The target was a bacterial type II toxin-antitoxin system toxin of the RelE/ParE family.

Target sequence: MTKVADKFFSKHKKVYEKFIENIKSYYHFKNPNVDIKAMKSYKNLYRMRINDYRVVYKLVNGEIKIVSVIAVGSRGQIYNDF

Starting antibody Fv, with heavy and light chains each numbered sequentially: VH: QVQLQESGPGLVAPSQSLSITCTVSGFSLSFSYVNWVRQPPGKGLEWLGMIWGYESTEYNSALKSRLSISKDNSKSQVFLKMNSLHTDDTARYYCARSNLLGIVYWGQGTTVTVSS VL: DIVLTQSPASLSASVGETVTITCRASGNINNNLAWYQQKQGKSPQLLVYYANKLADGVPSRFSGSGSGTQYSLKINSLQPDDFGSYYCQHRYRSPSTFGGGTKLEIK

Folding the sequences together gives this model.
Amino acid sequence: MTKVADKFFSKHKKVYEKFIENIKSYYHFKNPNVDIKAMKSYKNLYRMRINDYRVVYKLVNGEIKIVSVIAVGSRGQIYNDF
Amino acid sequence: QVQLQESGPGLVAPSQSLSITCTVSGFSLSFSYVNWVRQPPGKGLEWLGMIWGYESTEYNSALKSRLSISKDNSKSQVFLKMNSLHTDDTARYYCARSNLLGIVYWGQGTTVTVSS
Amino acid sequence: DIVLTQSPASLSASVGETVTITCRASGNINNNLAWYQQKQGKSPQLLVYYANKLADGVPSRFSGSGSGTQYSLKINSLQPDDFGSYYCQHRYRSPSTFGGGTKLEIK
């Protein structure tokens, strides 16, 4: 998790909390109602929708690495950490 | 490398409170799930609780009224507090980081003895 | 709370034998079942997750199986290093719980 992702989530606490809770619900409880999709062209790359945001992440050996956060709409912002 | 290290009081009198600090390195607490697990001498593992996110916690149902788990992300520390100690609370206390597979990284544990 | 009951509580076996340890859940945990090994004096180590998947670095002689409420850990061709205690754990819902443990002693 990088400085860019930390900065985004420090300013968007509800998105951060929803992201972490959705990860737990989806992977522990196998809850199909969490809006997560695998990105077809990439191995281990996933996208989660939270309101107006999409969090793109990798899942490697049970660890999550945030790749980007994409705001949907005309004023969207991208937060990346590579 | 991922490391967790517990620091506790060693000996505590009954009815008093236990405070243990877990100092972590090699990972961010912001996206981690940190568990507390204890093991009485010669006995099995007992899950005490977990903390994740900014304020989210889960607790062992039988101990919930006596437990509090908190953290300070800027200090890389997780705290366990347990009130109203009994001699049955004598155990080795572990802090441990879980990921989506299970509890993967464990501290070495710290022994707490509750005795007069 | 979901209670995990392990059997047997203790087990003796010889090097080279195959042993099976069971973990029964009081309610469906939908394969949210992990197995841990704890050698004497050491912290636990994850062996199996999601009921049947091996953690990195775990020898293939270990295997997990089961579904619903019934789960097993099998150790083929026991080695001296396999001596210790084994615990199952679920994280299906709050609170998470461990089984009571199985002590594996080498004859």

All structures and rankings here were predicted by a model, and none was measured.

The first step, heavy W52D in CDR-H2, ranked level with the start, which remained the working design. Tryptophan had lain against target Ile20 and Lys24, whereas aspartate only grazed Ile20, and hydrogen bonds from heavy Tyr33 and Tyr54 disappeared. The contacts did not explain why these losses were tolerated.

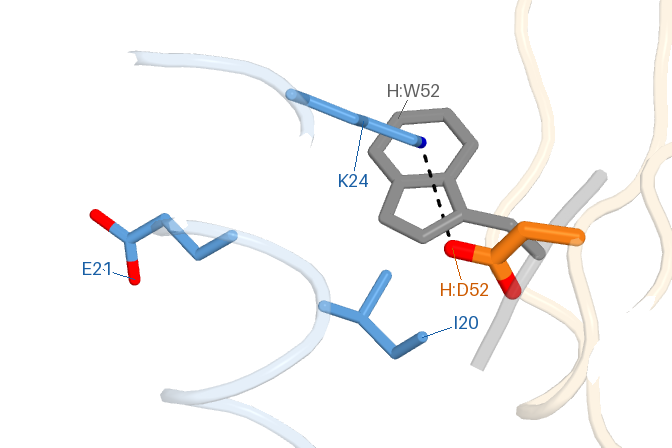
Heavy W52D near target Ile20, Glu21 and Lys24, with the old side chain gray, the new one orange and target residues blue. These views use one predicted model apiece and draw its polar contacts as dashes; the text counts only contacts that most of the models share.

Heavy M50E+N99K ranked far lower. Asn99 in CDR-H3 had hydrogen-bonded to target Glu63 and the Asn61 backbone, while Met50 in CDR-H2 had brushed target Lys24. The variant could not be placed reliably, and neither replacement could be blamed alone.

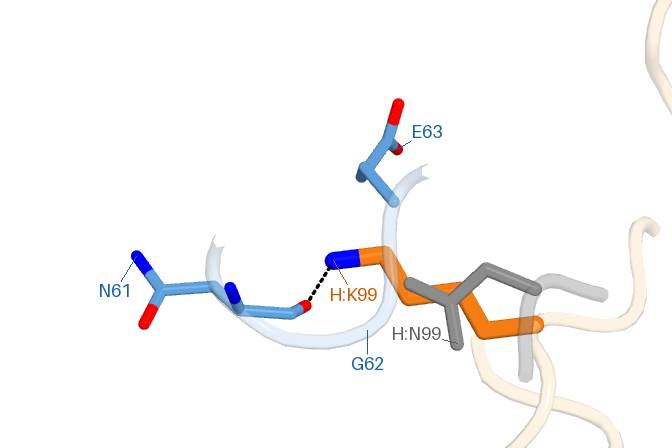
Heavy N99K near target Asn61, Gly62 and Glu63.

Heavy Y33L in CDR-H1 ranked lower. Tyrosine had rested on target Ile20 and hydrogen-bonded to its backbone. Leucine gave no dependable pose, but the drop suggested that this helix face suited an aromatic ring.

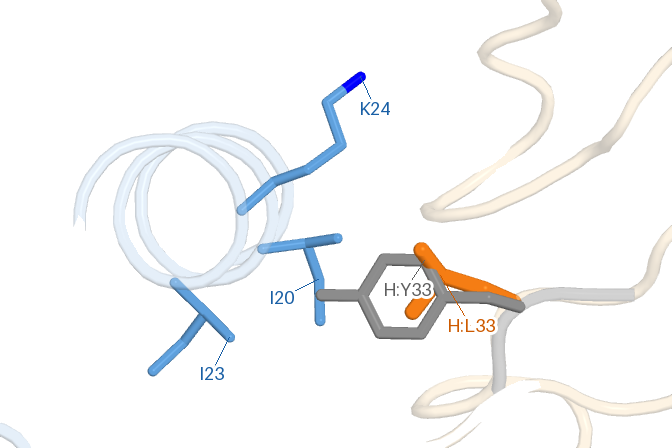
Heavy Y33L beside target Ile20, Ile23 and Lys24.

With heavy Y54D+R97D and light R93K, the design ranked far lower and its pose became uncertain. Heavy Tyr54 in CDR-H2 had covered target Lys13, Tyr16 and Glu17, and heavy Arg97 in CDR-H3 had formed a salt bridge with target Glu63. Each new aspartate may have been repelled by a glutamate. Light Arg93 in CDR-L3 had only skimmed target Phe29.

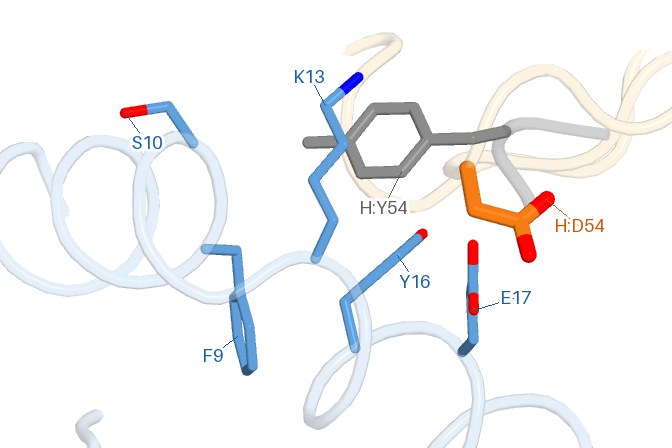
Heavy Y54D near target Lys13, Tyr16 and Glu17.

Heavy S30R+Y33F, both in CDR-H1, ranked higher and became the working design. Arg30 kept serine's backbone hydrogen bond to target Tyr16, leaned on that residue and reached target Asp6 for a salt bridge. Phe33 gave up tyrosine's hydrogen bond but lay against target Lys24 as well as Ile20. Heavy Trp52 also gained a hydrogen bond to target Glu21. Either replacement, or both, could have produced the gain.

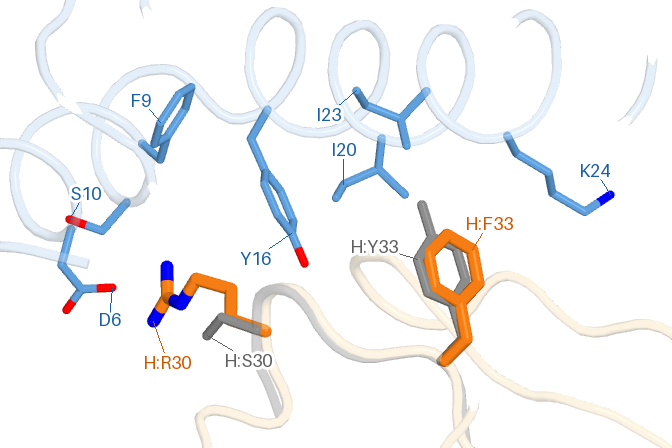
Heavy S30R+Y33F with target Asp6, Tyr16, Ile20 and Lys24.

Heavy F33N+L100F ranked far lower, with no trustworthy pose. Asparagine removed the ring from target Ile20 and Lys24. Leu100 in CDR-H3 had nestled among target Tyr27, Leu59, Gly62 and Ile64, where phenylalanine may have been too bulky.

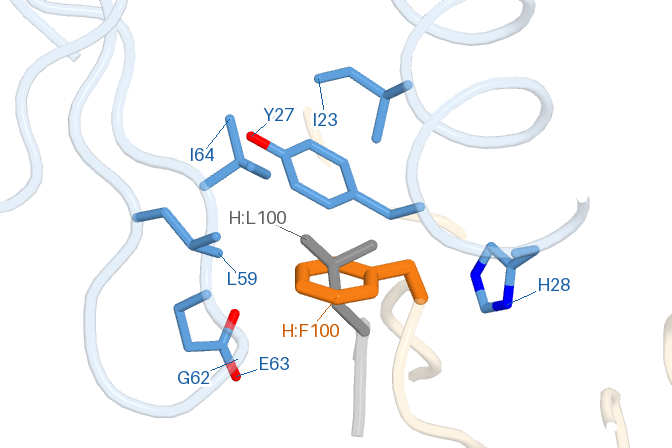
Heavy L100F among target Tyr27, Leu59, Gly62 and Ile64.

The single replacement heavy G53M in CDR-H2 ranked far lower. Glycine's backbone had hydrogen-bonded to target Tyr16, and so close an approach probably left no room for a long side chain. The variant's own contacts were uncertain.

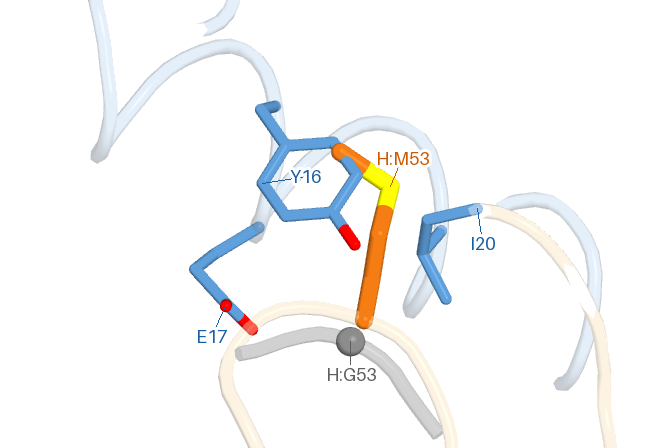
Heavy G53M laid onto the earlier design's pose, near target Tyr16, Glu17 and Ile20.

Heavy L100T ranked far higher and was carried forward. Threonine lost leucine's contact with target Leu59 but stayed against Tyr27, Gly62 and Ile64. It kept the backbone pairing with target Gly62 and added a side-chain hydrogen bond to that backbone, so a small hydroxyl-bearing residue seemed to suit this loop.

Elsewhere, heavy Trp47 and Met50 met target Phe29, and heavy Ser98 hydrogen-bonded to target His28. Heavy Phe31 left target Phe19 and Ile20, and heavy Gly53 lost its bond. This wider shift may also have contributed.

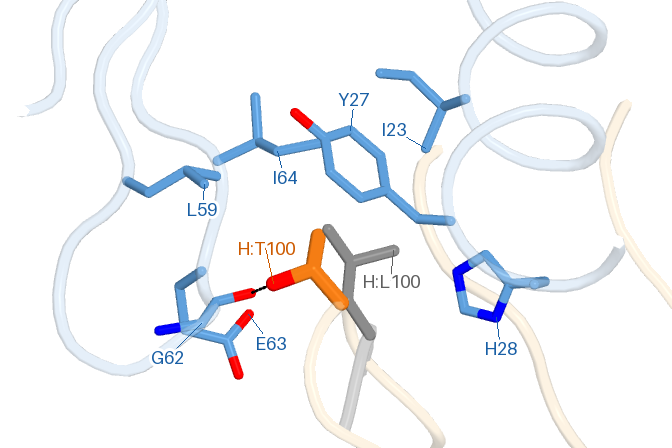
Heavy L100T among target Tyr27, Leu59, Gly62 and Ile64.

Heavy E55G+Y105D with light Y92K ranked higher, giving a new working design. Heavy position 55 in CDR-H2 made no lasting contact before or after, and heavy 105 in CDR-H3 lost a faint touch on target Glu63. Light Tyr92 in CDR-L3 had packed against target Lys30 and paired with its backbone, whereas lysine only grazed Phe29 and Lys30. Light Ser96 also left target Phe29. These losses did not explain the rise.

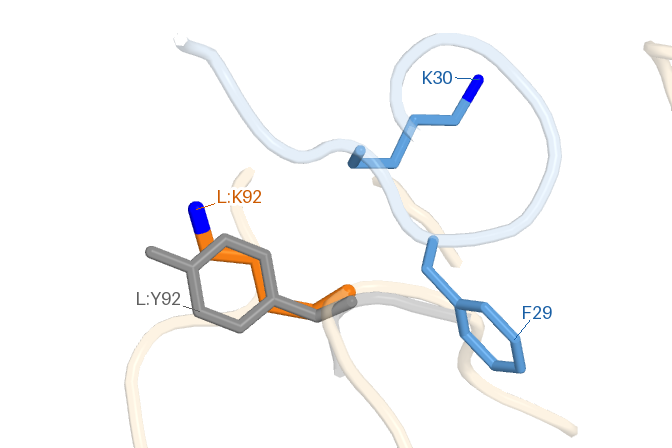
Light Y92K near target Phe29 and Lys30.

Heavy S98G with light Y50K+S94A left the rank about unchanged and was not kept. The hydrogen bonds from heavy Ser98 in CDR-H3 to target His28 and from light Tyr50 in CDR-L2 to target Lys30 were lost. Light Ala94 in CDR-L3 still met target Phe29, and heavy Arg30 gained a possibly compensating bond to the target Asp6 backbone.

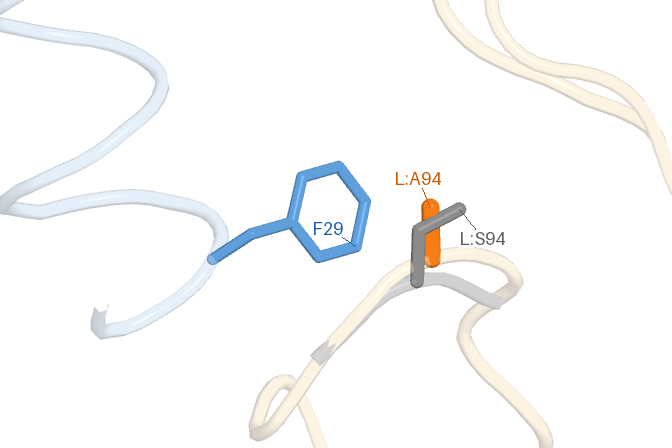
Light S94A beside target Phe29.

Light N32A+D56E ranked neither higher nor lower, so the working design stood. Alanine in CDR-L1 rested on target Lys30 as asparagine had, and position 56 in CDR-L2 stayed at the fringe of target Asn61. Heavy Thr100 added a backbone hydrogen bond to target Lys30 without evident benefit.

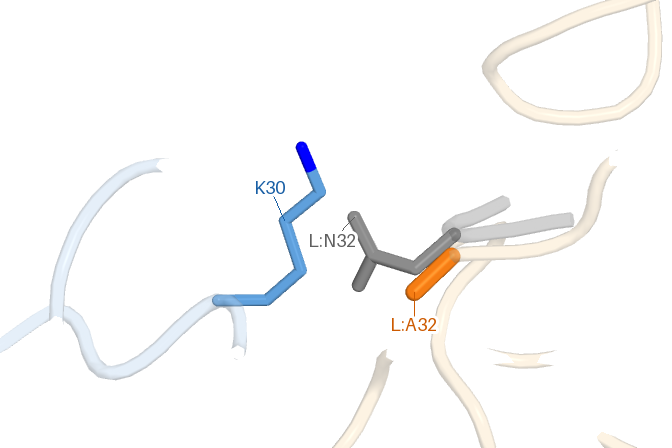
Light N32A beside target Lys30.

The step to heavy Y54K+N99T with light R93L ranked lower. Heavy Lys54 formed a salt bridge with target Glu17 but abandoned Lys13 and Tyr16. Heavy Thr99 lost asparagine's packing and its hydrogen bond to target Glu63, while light 93 remained marginal. The new charge pair, and gains at target Ile20 and Asn61, apparently fell short of those losses.

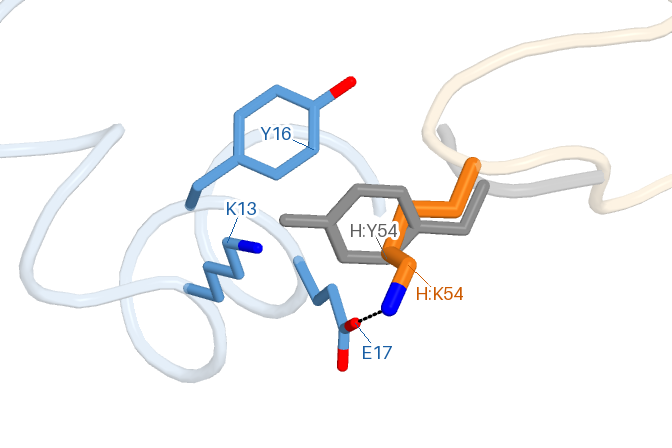
Heavy Y54K near target Lys13, Tyr16 and Glu17.

Light N32D ranked about the same and was set aside. It turned packing against target Lys30 into a salt bridge, whose benefit may have been offset by the cost of drawing charges out of water.

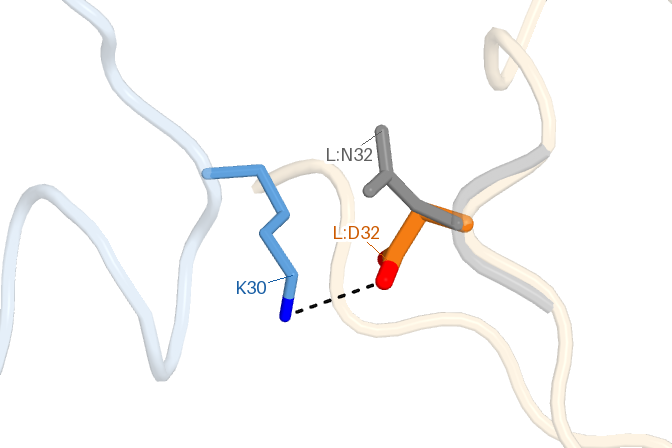
Light N32D beside target Lys30.

Heavy Y54Q with light S94Y ranked lower. Glutamine hydrogen-bonded to target Glu17 and stayed on Tyr16 but lost Lys13. The larger light Tyr94 kept target Phe29 and reached Lys24 and His28. Despite further gains elsewhere, heavy Trp47 and Met50 lost target Phe29, and heavy Phe33 lost target Ile23. Crowding by the new ring or loss of the old one could have been responsible.

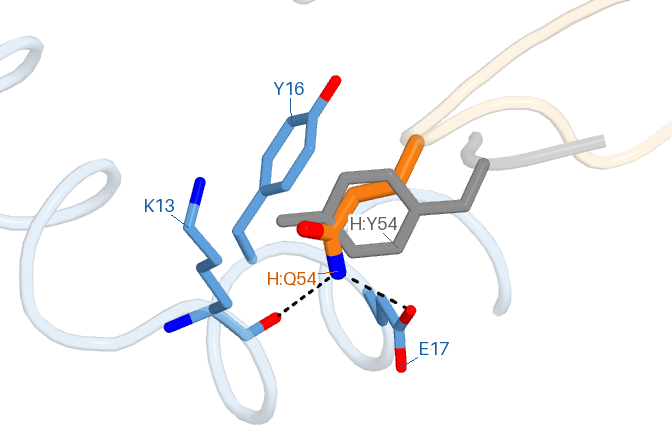
Heavy Y54Q near target Lys13, Tyr16 and Glu17.

Heavy Y54L+L101T with light K92D held about the same rank and was not adopted. Leucine lost target Lys13 but still covered Tyr16 and Glu17, suggesting that nonpolar packing could stand in for the ring. Heavy Thr101 in CDR-H3 loosened the contact with target Gly62, and light 92 stayed peripheral despite its reversed charge.

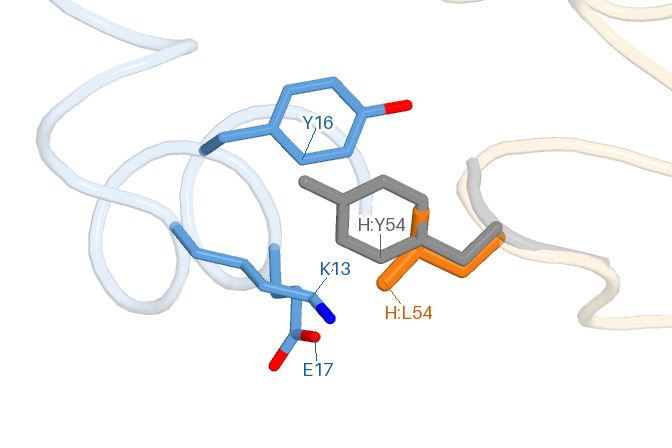
Heavy Y54L near target Lys13, Tyr16 and Glu17.

Heavy D105Y with light N32D ranked alongside the working design, which was retained. The restored tyrosine brushed target Glu63, and aspartate again formed a salt bridge with target Lys30. Neither seemed to matter much.

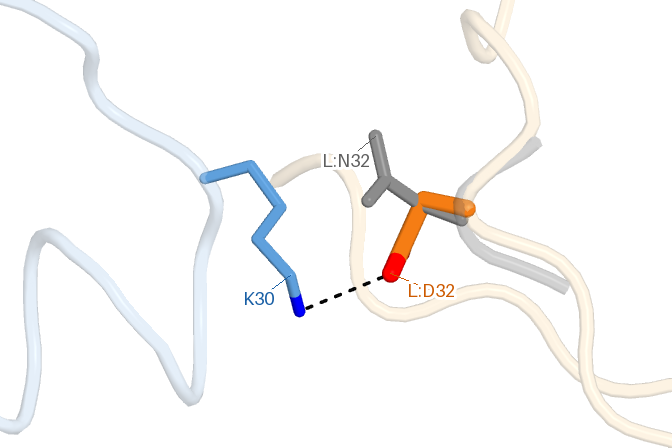
Light N32D next to target Lys30.

Heavy F33Y+S98K with light R93L ranked lower. Heavy Tyr33 regained the bond to the target Ile20 backbone but left His28, and heavy Lys98 traded serine's hydrogen bond to target His28 for packing. Light Leu93 made no lasting contact. Heavy Trp47, Met50 and Glu58 all came off target Phe29, which may have outweighed renewed contacts with target Ile20 and Leu59.

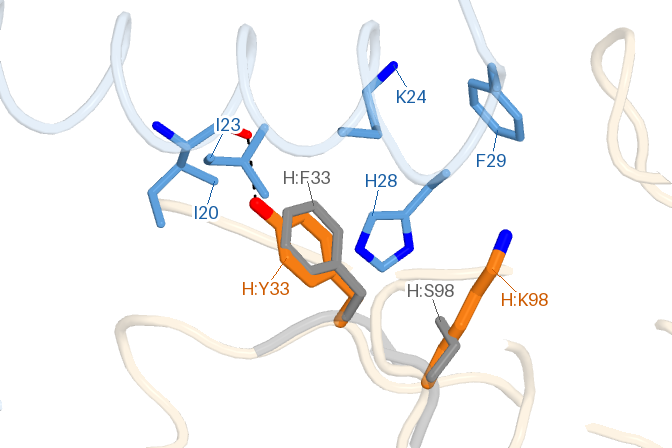
Heavy F33Y+S98K near target Ile20, Lys24, His28 and Phe29.

The best design overall carried heavy S30R+Y33F+E55G+L100T+Y105D and light Y92K. It ranked far higher than the start, with a confidently predicted interface.

Its sequence: VH: QVQLQESGPGLVAPSQSLSITCTVSGFSLRFSFVNWVRQPPGKGLEWLGMIWGYGSTEYNSALKSRLSISKDNSKSQVFLKMNSLHTDDTARYYCARSNTLGIVDWGQGTTVTVSS VL: DIVLTQSPASLSASVGETVTITCRASGNINNNLAWYQQKQGKSPQLLVYYANKLADGVPSRFSGSGSGTQYSLKINSLQPDDFGSYYCQHRKRSPSTFGGGTKLEIK

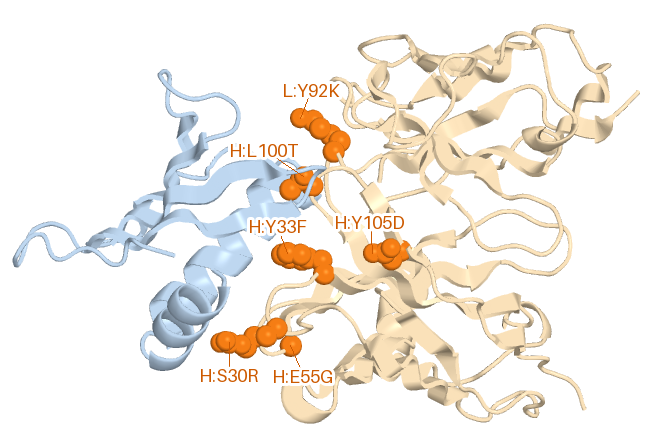
The whole final complex, with the target pale blue, the binder pale orange and side chains that differ from the start as orange spheres.

The predictions favored an interface carried mainly by the heavy chain. The clearest preference was threonine at heavy 100, hydrogen-bonded to the target Gly62 backbone, with heavy Arg97 and Asn99 engaging target Glu63. Along the target's helices, they favored an aromatic ring at heavy 33 and glycine at heavy 53. Combined replacements also supported phenylalanine as that ring, arginine at heavy 30 facing target Asp6, and tyrosine or leucine at heavy 54. Target Phe29 was best left against heavy Trp47, Met50 and Glu58.

The predictions disfavored leucine at heavy 33 and methionine at heavy 53. Less certainly, because they came only in combinations, they disfavored charged or amide residues at heavy 54, acids at heavy 50 and 97, replacing heavy Asn99, and bulk at heavy 98, heavy 100 or light 94. An extra salt bridge to target Lys30 brought no predicted advantage.